User: How can a nanobody grip a mostly helical surface where greasy side chains lie among charged and polar ones? The target is eukaryotic translation elongation factor 1 epsilon-1-like isoform X1 from Psyllidae, possibly just one domain of it.

The target sequence is: MALNFIEQNVTKYFNISNQQYSTITNSNDIKPLKTENLYLWKLFQAISSANVKRSDILWSSKEEEFLIKQWIEYTNSHILHASVSQVTSHVLNELNQVFSKQSFLVADRFTLADVFMYYSLISVFKELTLQSKEKHQHVSRWFNHVQSLPEVRLGNPVVLFSKTPLYSGSSH

The starting nanobody is: QVQLVESGGGLVQPRGSLRLSCAASGFTSDIYGQSWYRQAPGKEREMVSTILVVVGMTNYSDSVKGRFTISRDNAKNTVYLHMNSLKPEDTAVYYCNARTKDDNPWGQGTQVTVSS

Folding the sequences together gives this model.
């Protein structure tokens, strides 16, 4: 009954216990469409069915819902189910272009799309050199911002984007 | 502050083809997603297709998969819907939608009619 990394972090972020998650998904006999990933379908069912306290990062319209879910599908196919080389050589460049014009993925506000993307990129950013992080300055700024939000990072390690933060000139 | 104008609708025979266009003007650099929706008489408006602008990822409703193609010309700020193998069930007003940080404008709609 082991949850994958995304399931663990997303259910914890929404304060959904493992028992609630199992009960919600098991009591629903509706199966996902062939084109849907099973664990993503289970997560969406659990989030939709539970009285979640972070409803403010969900969608406010059907149109927003569609775009948020489309970004999550992008994350699943292009990051989670892609080689590290594909992510570092192609996906980070695309995301860097996105974040050069946007603060967040959808509606210029923090949404569920950003939560999924953040957890999916932790392993990638942990292994990037500072030089590579600087090369992808816009997606790096987004990642660093998201990891600093309360209750988002959970128990995941802080990824460093500089060797030594400079806070004041008074210590020179 | 983005304005959308659809065109290319009309009357077409079954199994025919049409290309719809949605031209965007205004602060178009803020567009991060564009979509086509349709509404048949007496029905709810439904998603047809969408494109994420920068990454180019497309998606389609099950009813149009394999027959319709969404594309975007970034230089013209125009999104297209190429509709092939048209059926009477595709008869509807087709609407273009854009997503920006500030608003979610809709076009006026263009009528597509597939005669029997």
């Amino acid at each position: 009954m082991a949850l994958n990394f995304i399931e663990q972090n997303v259910t914890k972020y929404f304060n959904i216990s493992n028992q609630q998650y199992s009960t919600i998904t098991n009591s629903n006999d509706i199966k996902p469409l062939k084109t849907e990933n099973l664990y993503l379908w289970k997560l969406f069912q659990a989030i939709s069915s539970a009285n979640v306290k972070r409803s403010d990062i969900l969608w406010s319209s059907k149109e927003e819902e569609f775009l948020i879910k489309q970004w999550i599908e992008y994350t699943n196919s292009h990051i989670l189910h892609a080689s590290v080389s594909q992510v570092t050589s192609h996906v980070l460049n695309e995301l860097n272009q996105v974040f050069s014009k946007q603060s967040f993925l959808v509606a210029d506000r923090f949404t569920l799309a950003d939560v999924f993307m953040y957890y999916s990129l932790i392993s990638v950013f942990k292994e990037l050199t500072l030089q590579s992080k600087e090369k992808h300055q816009h997606v790096s700024r987004w990642f660093n911002h998201v990891q600093s939000l309360p209750e988002v990072r959970l128990g995941n390690p802080v990824v460093l984007f500089s060797k030594t933060p400079l806070y004041s000139g008074s210590s020179h | 502050q983005v304005q959308l104008v659809e065109s290319g609708g009309g009357l077409v025979q079954p199994r025919g083809s049409l290309r719809l266009s949605c031209a965007a003007s205004g602060f178009t650099s803020d567009i991060y997603g564009q979509s086509w929706y349709r509404q048949a008489p007496g029905k709810e408006r439904e998603m047809v297709s969408t494109i994420l602008v920068v990454v180019g990822m497309t998606n389609y409703s099950d009813s149009v998969k394999g027959r319709f193609t969404i594309s975007r010309d970034n230089a013209k700020n125009t999104v297209y819907l190429h509709m092939n193998s048209l059926k009477p069930e595709d008869t509807a007003v087709y609407y273009c939608n854009a997503r920006t940080k500030d608003d979610n404008p809709w076009g006026q709609g263009t009528q597509v009619t597939v005669s029997s």

Model: It has to cover nonpolar surface without leaving polar groups buried and unpaired. The target presents Phe66, Leu67, Trp71, Tyr74 and Val98 alongside Glu63, Gln70, Glu73, Glu94 and Gln97. The binder meets them largely through CDR2, with further contacts from CDR1, CDR3 and the framework. Numbering runs sequentially along each chain and follows no antibody scheme.

All structures and binding outcomes here are computed, not measured. Each step makes one or more replacements in the template, the best design so far, and is compared with it.

User: What does V54R do?

Model: V54R is predicted to diminish binding greatly. The binder's Val54, in CDR2, rests against the target's Gln97 and Val98, whereas the arginine variant has no reliable docked position. A long, charged side chain probably suits this partly nonpolar spot poorly.

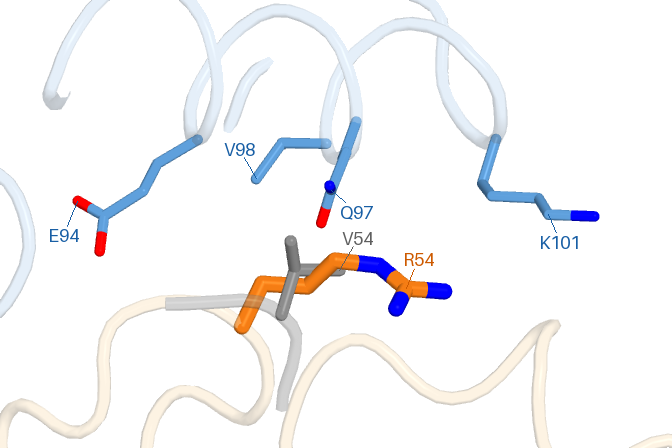
V54R near the target's Glu94, Gln97, Val98 and Lys101, with the old side chain gray, the new one orange and target residues blue. Here and below, any dashes link polar atoms that lie close in one sampled model; the description keeps to bonds found in a majority of the models.

User: And M57P, further along CDR2?

Model: M57P ranks far lower. The binder's Met57 lies against the target's Glu73 and Tyr74, and its backbone hydrogen-bonds to Gln70. With proline, the placement of the complex becomes uncertain. Proline lacks both methionine's reach and a backbone NH, and it restricts the chain's shape, so several causes are plausible.

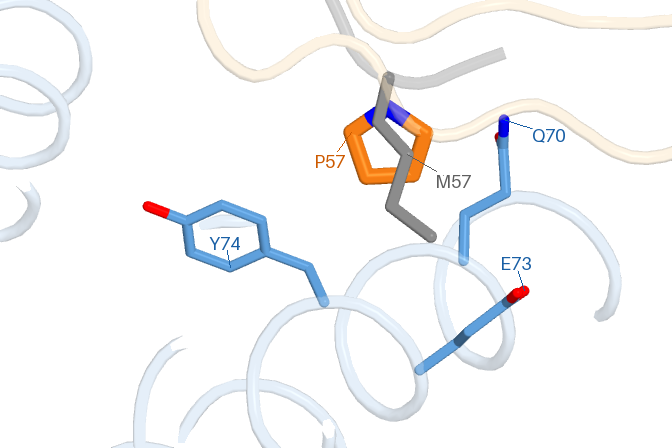
M57P beside the target's Gln70, Glu73 and Tyr74.

User: How does Y32W+V54Y fare?

Model: With Y32W+V54Y the modelled interaction gets much weaker, and no dependable arrangement emerges. In the template, Tyr32 of CDR1 touches the target's Gln102, Val106 and Ala107 and hydrogen-bonds to the Ala107 backbone. Tryptophan removes its hydroxyl, while tyrosine at 54 brings a large ring to where valine meets Val98. Either could be responsible.

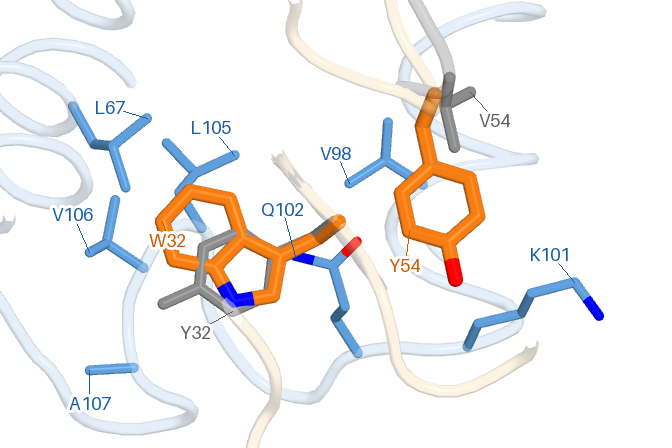
Y32W+V54Y laid onto the template's pose, with target residues including Val98, Gln102, Val106 and Ala107.

User: What about L52F?

Model: L52F is predicted to be very harmful. The binder's Leu52, in CDR2, nestles against the target's Gln70 and Trp71, but the phenylalanine variant cannot be placed with confidence. Both side chains are hydrophobic, which suggests that shape matters and a broad, rigid ring fits badly.

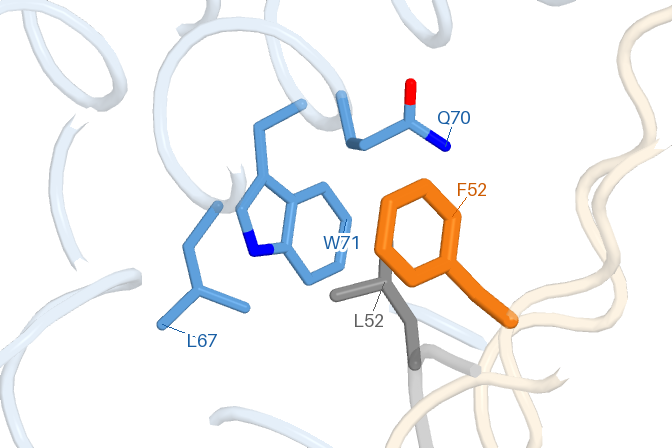
L52F next to the target's Leu67, Gln70 and Trp71.

User: What happens with Y32W+I51V?

Model: Y32W+I51V ranks far lower, with no trustworthy model of the complex. The binder's Ile51 only grazes the target's Gln70, while Tyr32 has its contacts around Ala107 to lose. Tryptophan has now appeared in both poorly ranked pairs, which casts suspicion on it, although valine could also disturb the base of CDR2.

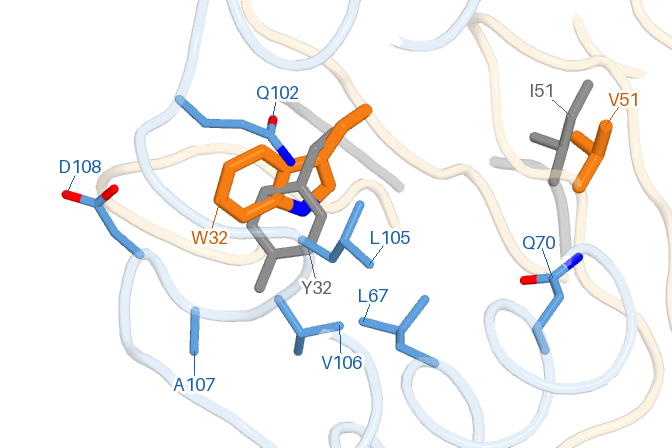
Y32W+I51V with target residues including Gln70, Gln102, Val106 and Ala107.

User: And V54N+M57A?

Model: V54N+M57A is predicted to bind much more weakly, and its docking is unresolved. Asparagine puts a polar amide where the binder's valine meets the target's Val98, and alanine removes most of the side chain lying along Glu73 and Tyr74. Both reduce nonpolar surface, but their effects cannot be separated here.

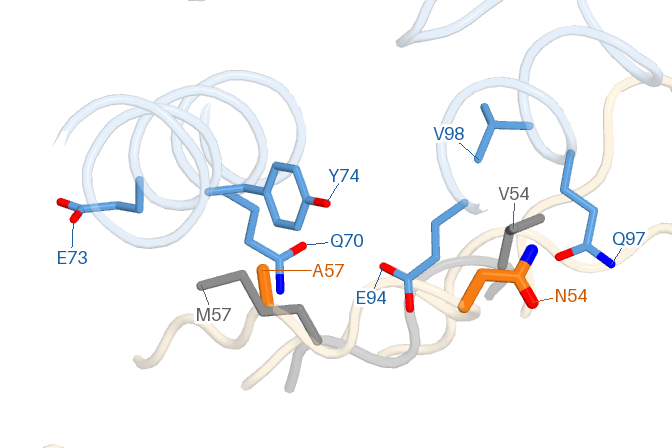
V54N+M57A with the target's Gln70, Glu73, Tyr74, Glu94, Gln97 and Val98.

User: What does T50S change?

Model: T50S is predicted to boost binding, and it is carried into the template. The binder's Thr50, at the start of CDR2, touches the target's Phe66. Serine keeps that contact and adds hydrogen bonds to Gln70, including one involving backbone. Dropping a methyl group may let the partners settle into a better geometry.

The interface also shifts elsewhere. The binder's Ser29 gains a backbone hydrogen bond with the target's Lys101, and framework Met47 reaches Glu63 and Leu67. Meanwhile, Tyr32 loses its Val106 contact and its bond to Ala107, and the binder's Lys101 leaves the target's Asp108. The gain may therefore not be purely local.

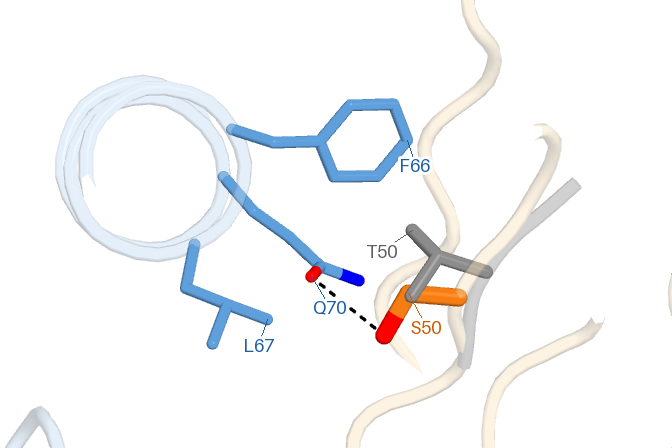
T50S beside the target's Phe66, Leu67 and Gln70.

User: On that template, what does M57A do alone?

Model: M57A ranks far lower. Alanine keeps the backbone hydrogen bond to the target's Gln70 and still touches Tyr74, but the Glu73 contact disappears, and the binder's Met47 loses Leu67. Since the backbone bond survives, methionine's long side chain seems to matter in its own right.

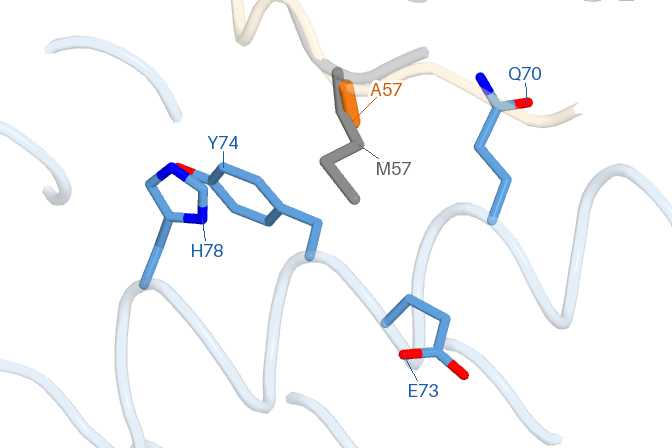
M57A with the target's Gln70, Glu73, Tyr74 and His78.

User: How about Y32Q+V54I?

Model: With Y32Q+V54I the modelled interaction gets stronger, and both replacements join Ser50 in the template. Glutamine at 32 touches the target's Gln102, as tyrosine does after T50S. Val54 by now meets Glu94, Gln97 and Val98, and isoleucine keeps these while also reaching the target's Lys101. Its extra carbon plausibly fills more space while preserving valine's branching, but neither replacement can take the credit alone.

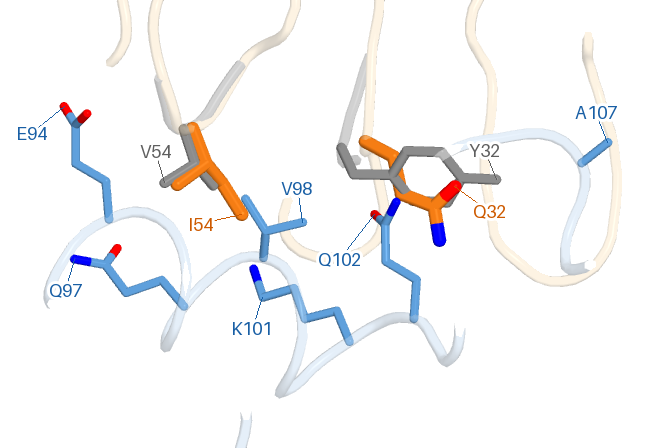
Y32Q+V54I with the target's Glu94, Gln97, Val98, Lys101, Gln102 and Ala107.

User: What is the effect of L52Q?

Model: L52Q is predicted to diminish binding sharply. Glutamine still touches the target's Gln70 and Trp71 and even hydrogen-bonds to Gln70, but the binder's Ser50 loses a hydrogen bond to that same residue. The design seems to trade one polar interaction for another while paying to put an amide where leucine covers Trp71.

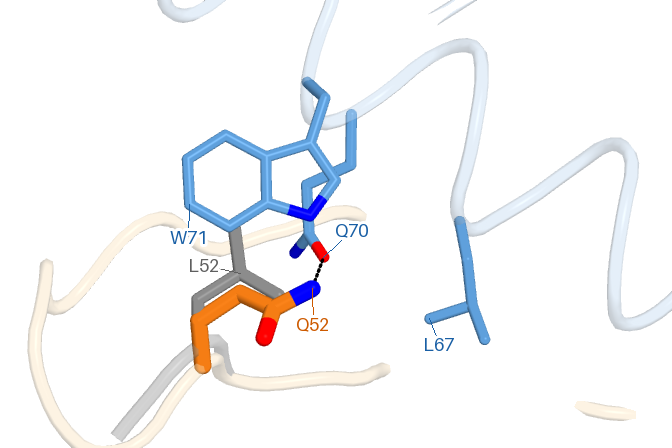
L52Q beside the target's Leu67, Gln70 and Trp71.

User: And S29T, in CDR1?

Model: S29T is predicted to be harmless but brings no clear gain, so the template keeps serine. Either residue makes the backbone hydrogen bond with the target's Lys101, an interaction that appears indifferent to the added methyl group.

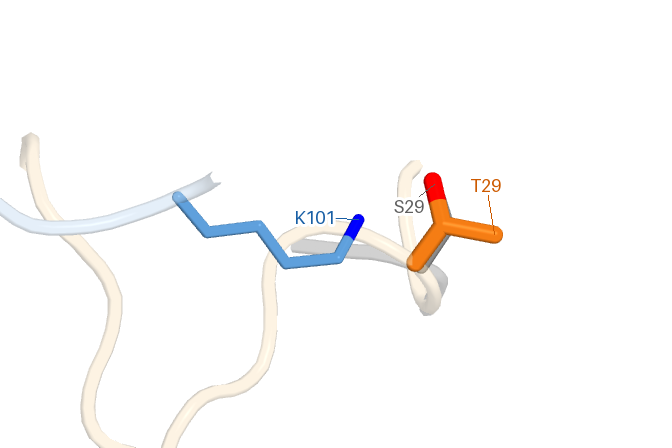
S29T near the target's Lys101.

User: Where does Q32T+N59V land?

Model: Q32T+N59V ranks lower. At binder position 32, threonine swaps glutamine's contact with the target's Gln102 for a hydrogen bond to it, and also touches Lys101. At 59, in CDR2, valine meets Phe66 and Gln70 just as asparagine does. These contacts do not explain the decline or show which replacement causes it.

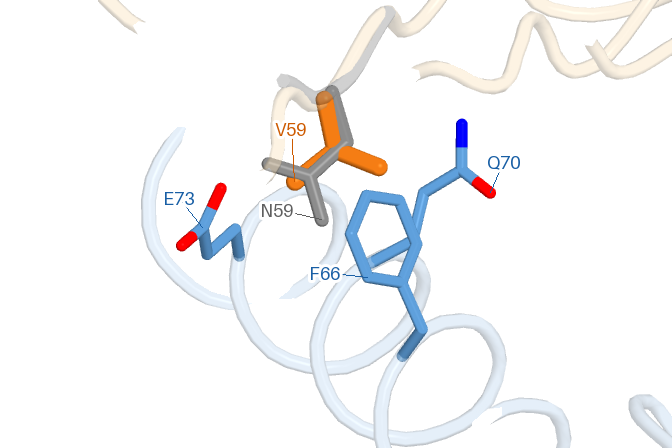
The N59V replacement with the target's Phe66, Gln70 and Glu73.

User: What about L52Q+I54A?

Model: L52Q+I54A is predicted to bind far more weakly. Gln52 retains the target's Trp71 but not Gln70, and Ala54 retains Val98 while losing Glu94, Gln97 and Lys101. The binder's Met57 also shifts from Glu73 toward Gln70. The thinner coverage fits the result, although L52Q is so unfavorable alone that alanine's share is unknown.

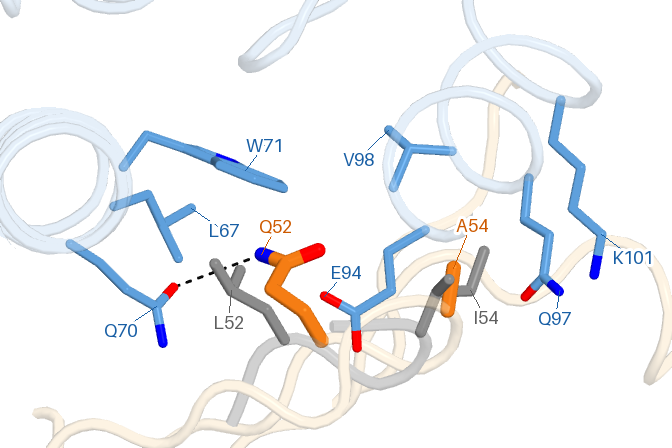
L52Q+I54A with target residues including Gln70, Trp71, Glu94, Gln97, Val98 and Lys101.

User: And L52K+I54L?

Model: L52K+I54L is predicted to be severely harmful, leaving no credible binding geometry. Lysine brings a charge to where the binder's Leu52 covers the target's Trp71, and leucine at 54 moves the branch point of the side chain facing Val98. The lysine is the likelier cause, given the other results at 52, but this step does not isolate it.

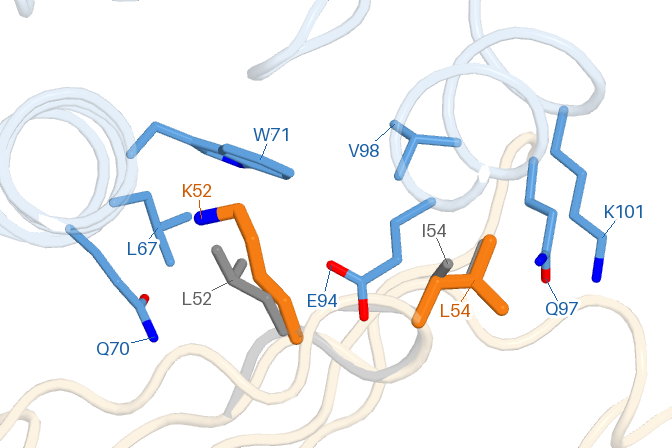
L52K+I54L laid onto the template's pose, with target residues including Gln70, Trp71, Gln97 and Val98.

User: How does V55N+M57T compare?

Model: V55N+M57T ranks far below the template, and the model cannot settle on a placement. The binder's Val55, in CDR2, sits against the target's Trp71, Tyr74 and Glu94, with Met57 also on Tyr74. Asparagine and the shorter threonine probably strip nonpolar cover from these rings, though their separate costs are unclear.

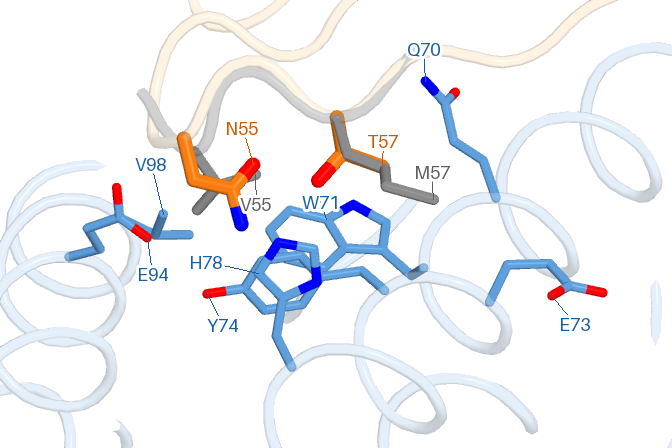
V55N+M57T laid onto the template's pose, with target residues including Trp71, Glu73, Tyr74 and Glu94.

User: What comes of S50N+T58S?

Model: S50N+T58S ranks about level with the template, which stays as it is. Asparagine preserves serine's contact with the target's Phe66 and its hydrogen bonding to Gln70, and also touches Leu67. Binder position 58 only brushes Gln70 with either side chain. Position 50 thus seems to accept a somewhat larger polar residue, so size alone is unlikely to explain threonine's disadvantage there.

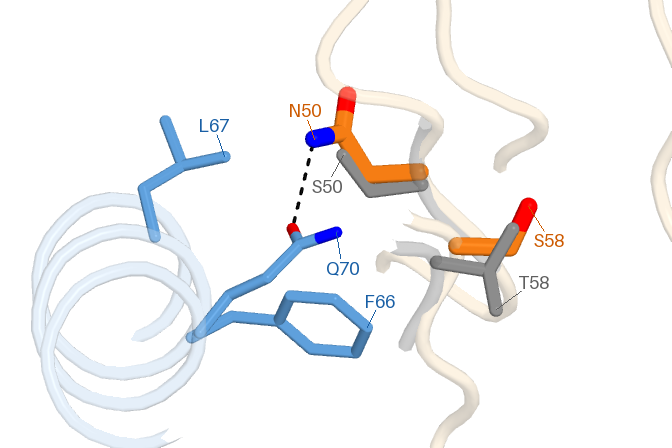
S50N+T58S with the target's Phe66, Leu67 and Gln70.

User: And S50R+V55T?

Model: With S50R+V55T the modelled interaction gets far weaker, and the complex has no well-defined arrangement. Arginine may be too long for the space that the binder's Ser50 occupies by the target's Phe66 and Gln70. Threonine keeps Val55's shape but introduces a hydroxyl near Trp71 and Tyr74. Either change could account for the loss.

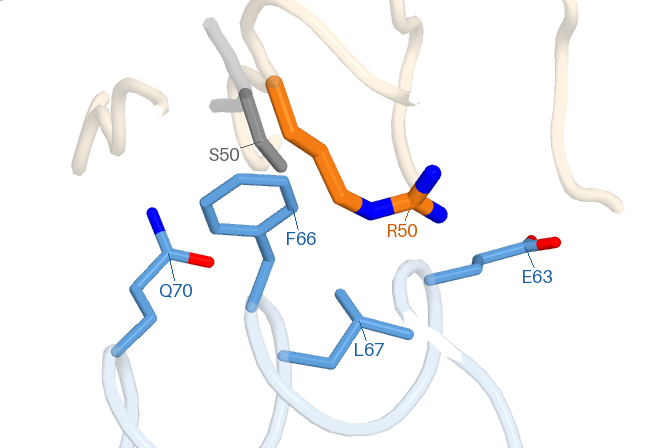
The S50R replacement with the target's Glu63, Phe66, Leu67 and Gln70.

User: What does L52S do?

Model: L52S is predicted to diminish binding greatly. Serine makes no lasting contact with the target, giving up leucine's hold on Gln70 and Trp71. The binder's Ser50 loses its hydrogen bonds to Gln70, and Met57 leaves Glu73 for Gln70 and Trp71. Leucine appears both to fill space and to keep its neighbors in position.

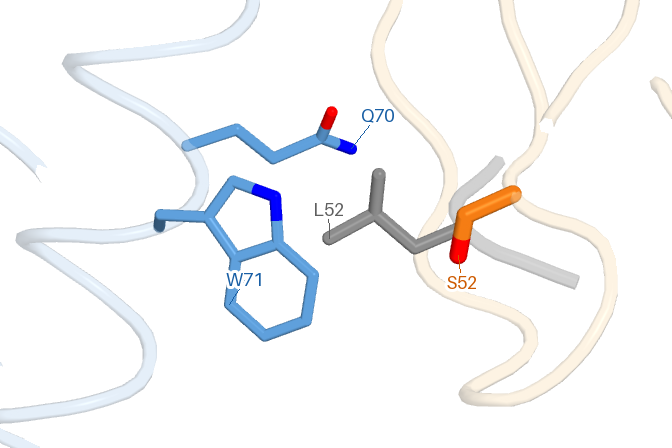
L52S beside the target's Gln70 and Trp71.

User: Which design is best overall?

Model: The one carrying Y32Q+T50S+V54I ranks far higher than the start, and its interface is confidently predicted, though whether it really binds is unknown.

Its sequence is: QVQLVESGGGLVQPRGSLRLSCAASGFTSDIQGQSWYRQAPGKEREMVSSILVIVGMTNYSDSVKGRFTISRDNAKNTVYLHMNSLKPEDTAVYYCNARTKDDNPWGQGTQVTVSS

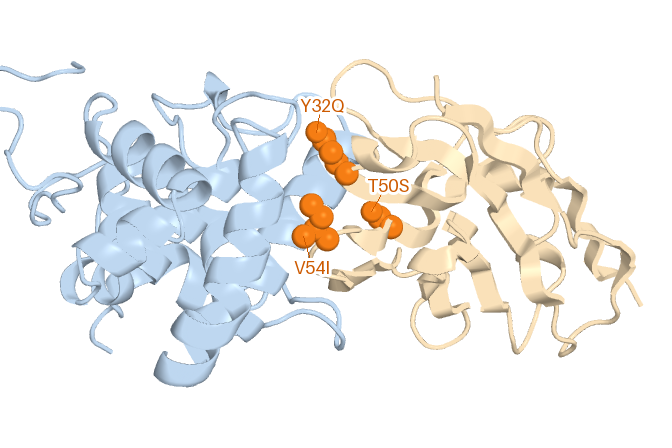
The final complex, with the target pale blue, the binder pale orange and the side chains that differ from the start as orange spheres.

User: So what does this target want from a binder?

Model: The predictions favor a closely fitted, nonpolar CDR2. Leucine at binder position 52 covers the target's Gln70 and Trp71, and methionine at 57 lies along Glu73 and Tyr74. Single replacements support both most directly. Isoleucine at 54 against Val98 and valine at 55 against Trp71 and Tyr74 complete the patch, although that evidence comes mostly from paired changes.

Beside this patch, the models favor a compact polar residue at 50 that hydrogen-bonds to the target's Gln70, with serine and apparently asparagine both serving. At the edges, binder position 29 takes serine or threonine, and glutamine can stand in for tyrosine at 32. Framework Tyr37 and Met47, with Arg99 of CDR3, cover the target's Glu63, Phe66 and Leu67 between them, but alternatives there are untested.

The predictions argue against phenylalanine or polar residues at 52, arginine at 54, and alanine or proline at 57. Tryptophan at 32, arginine at 50 and polar residues at 55 are suspect only from combinations. Overall, they favor new hydrogen bonds only where the nonpolar fit of CDR2 stays intact.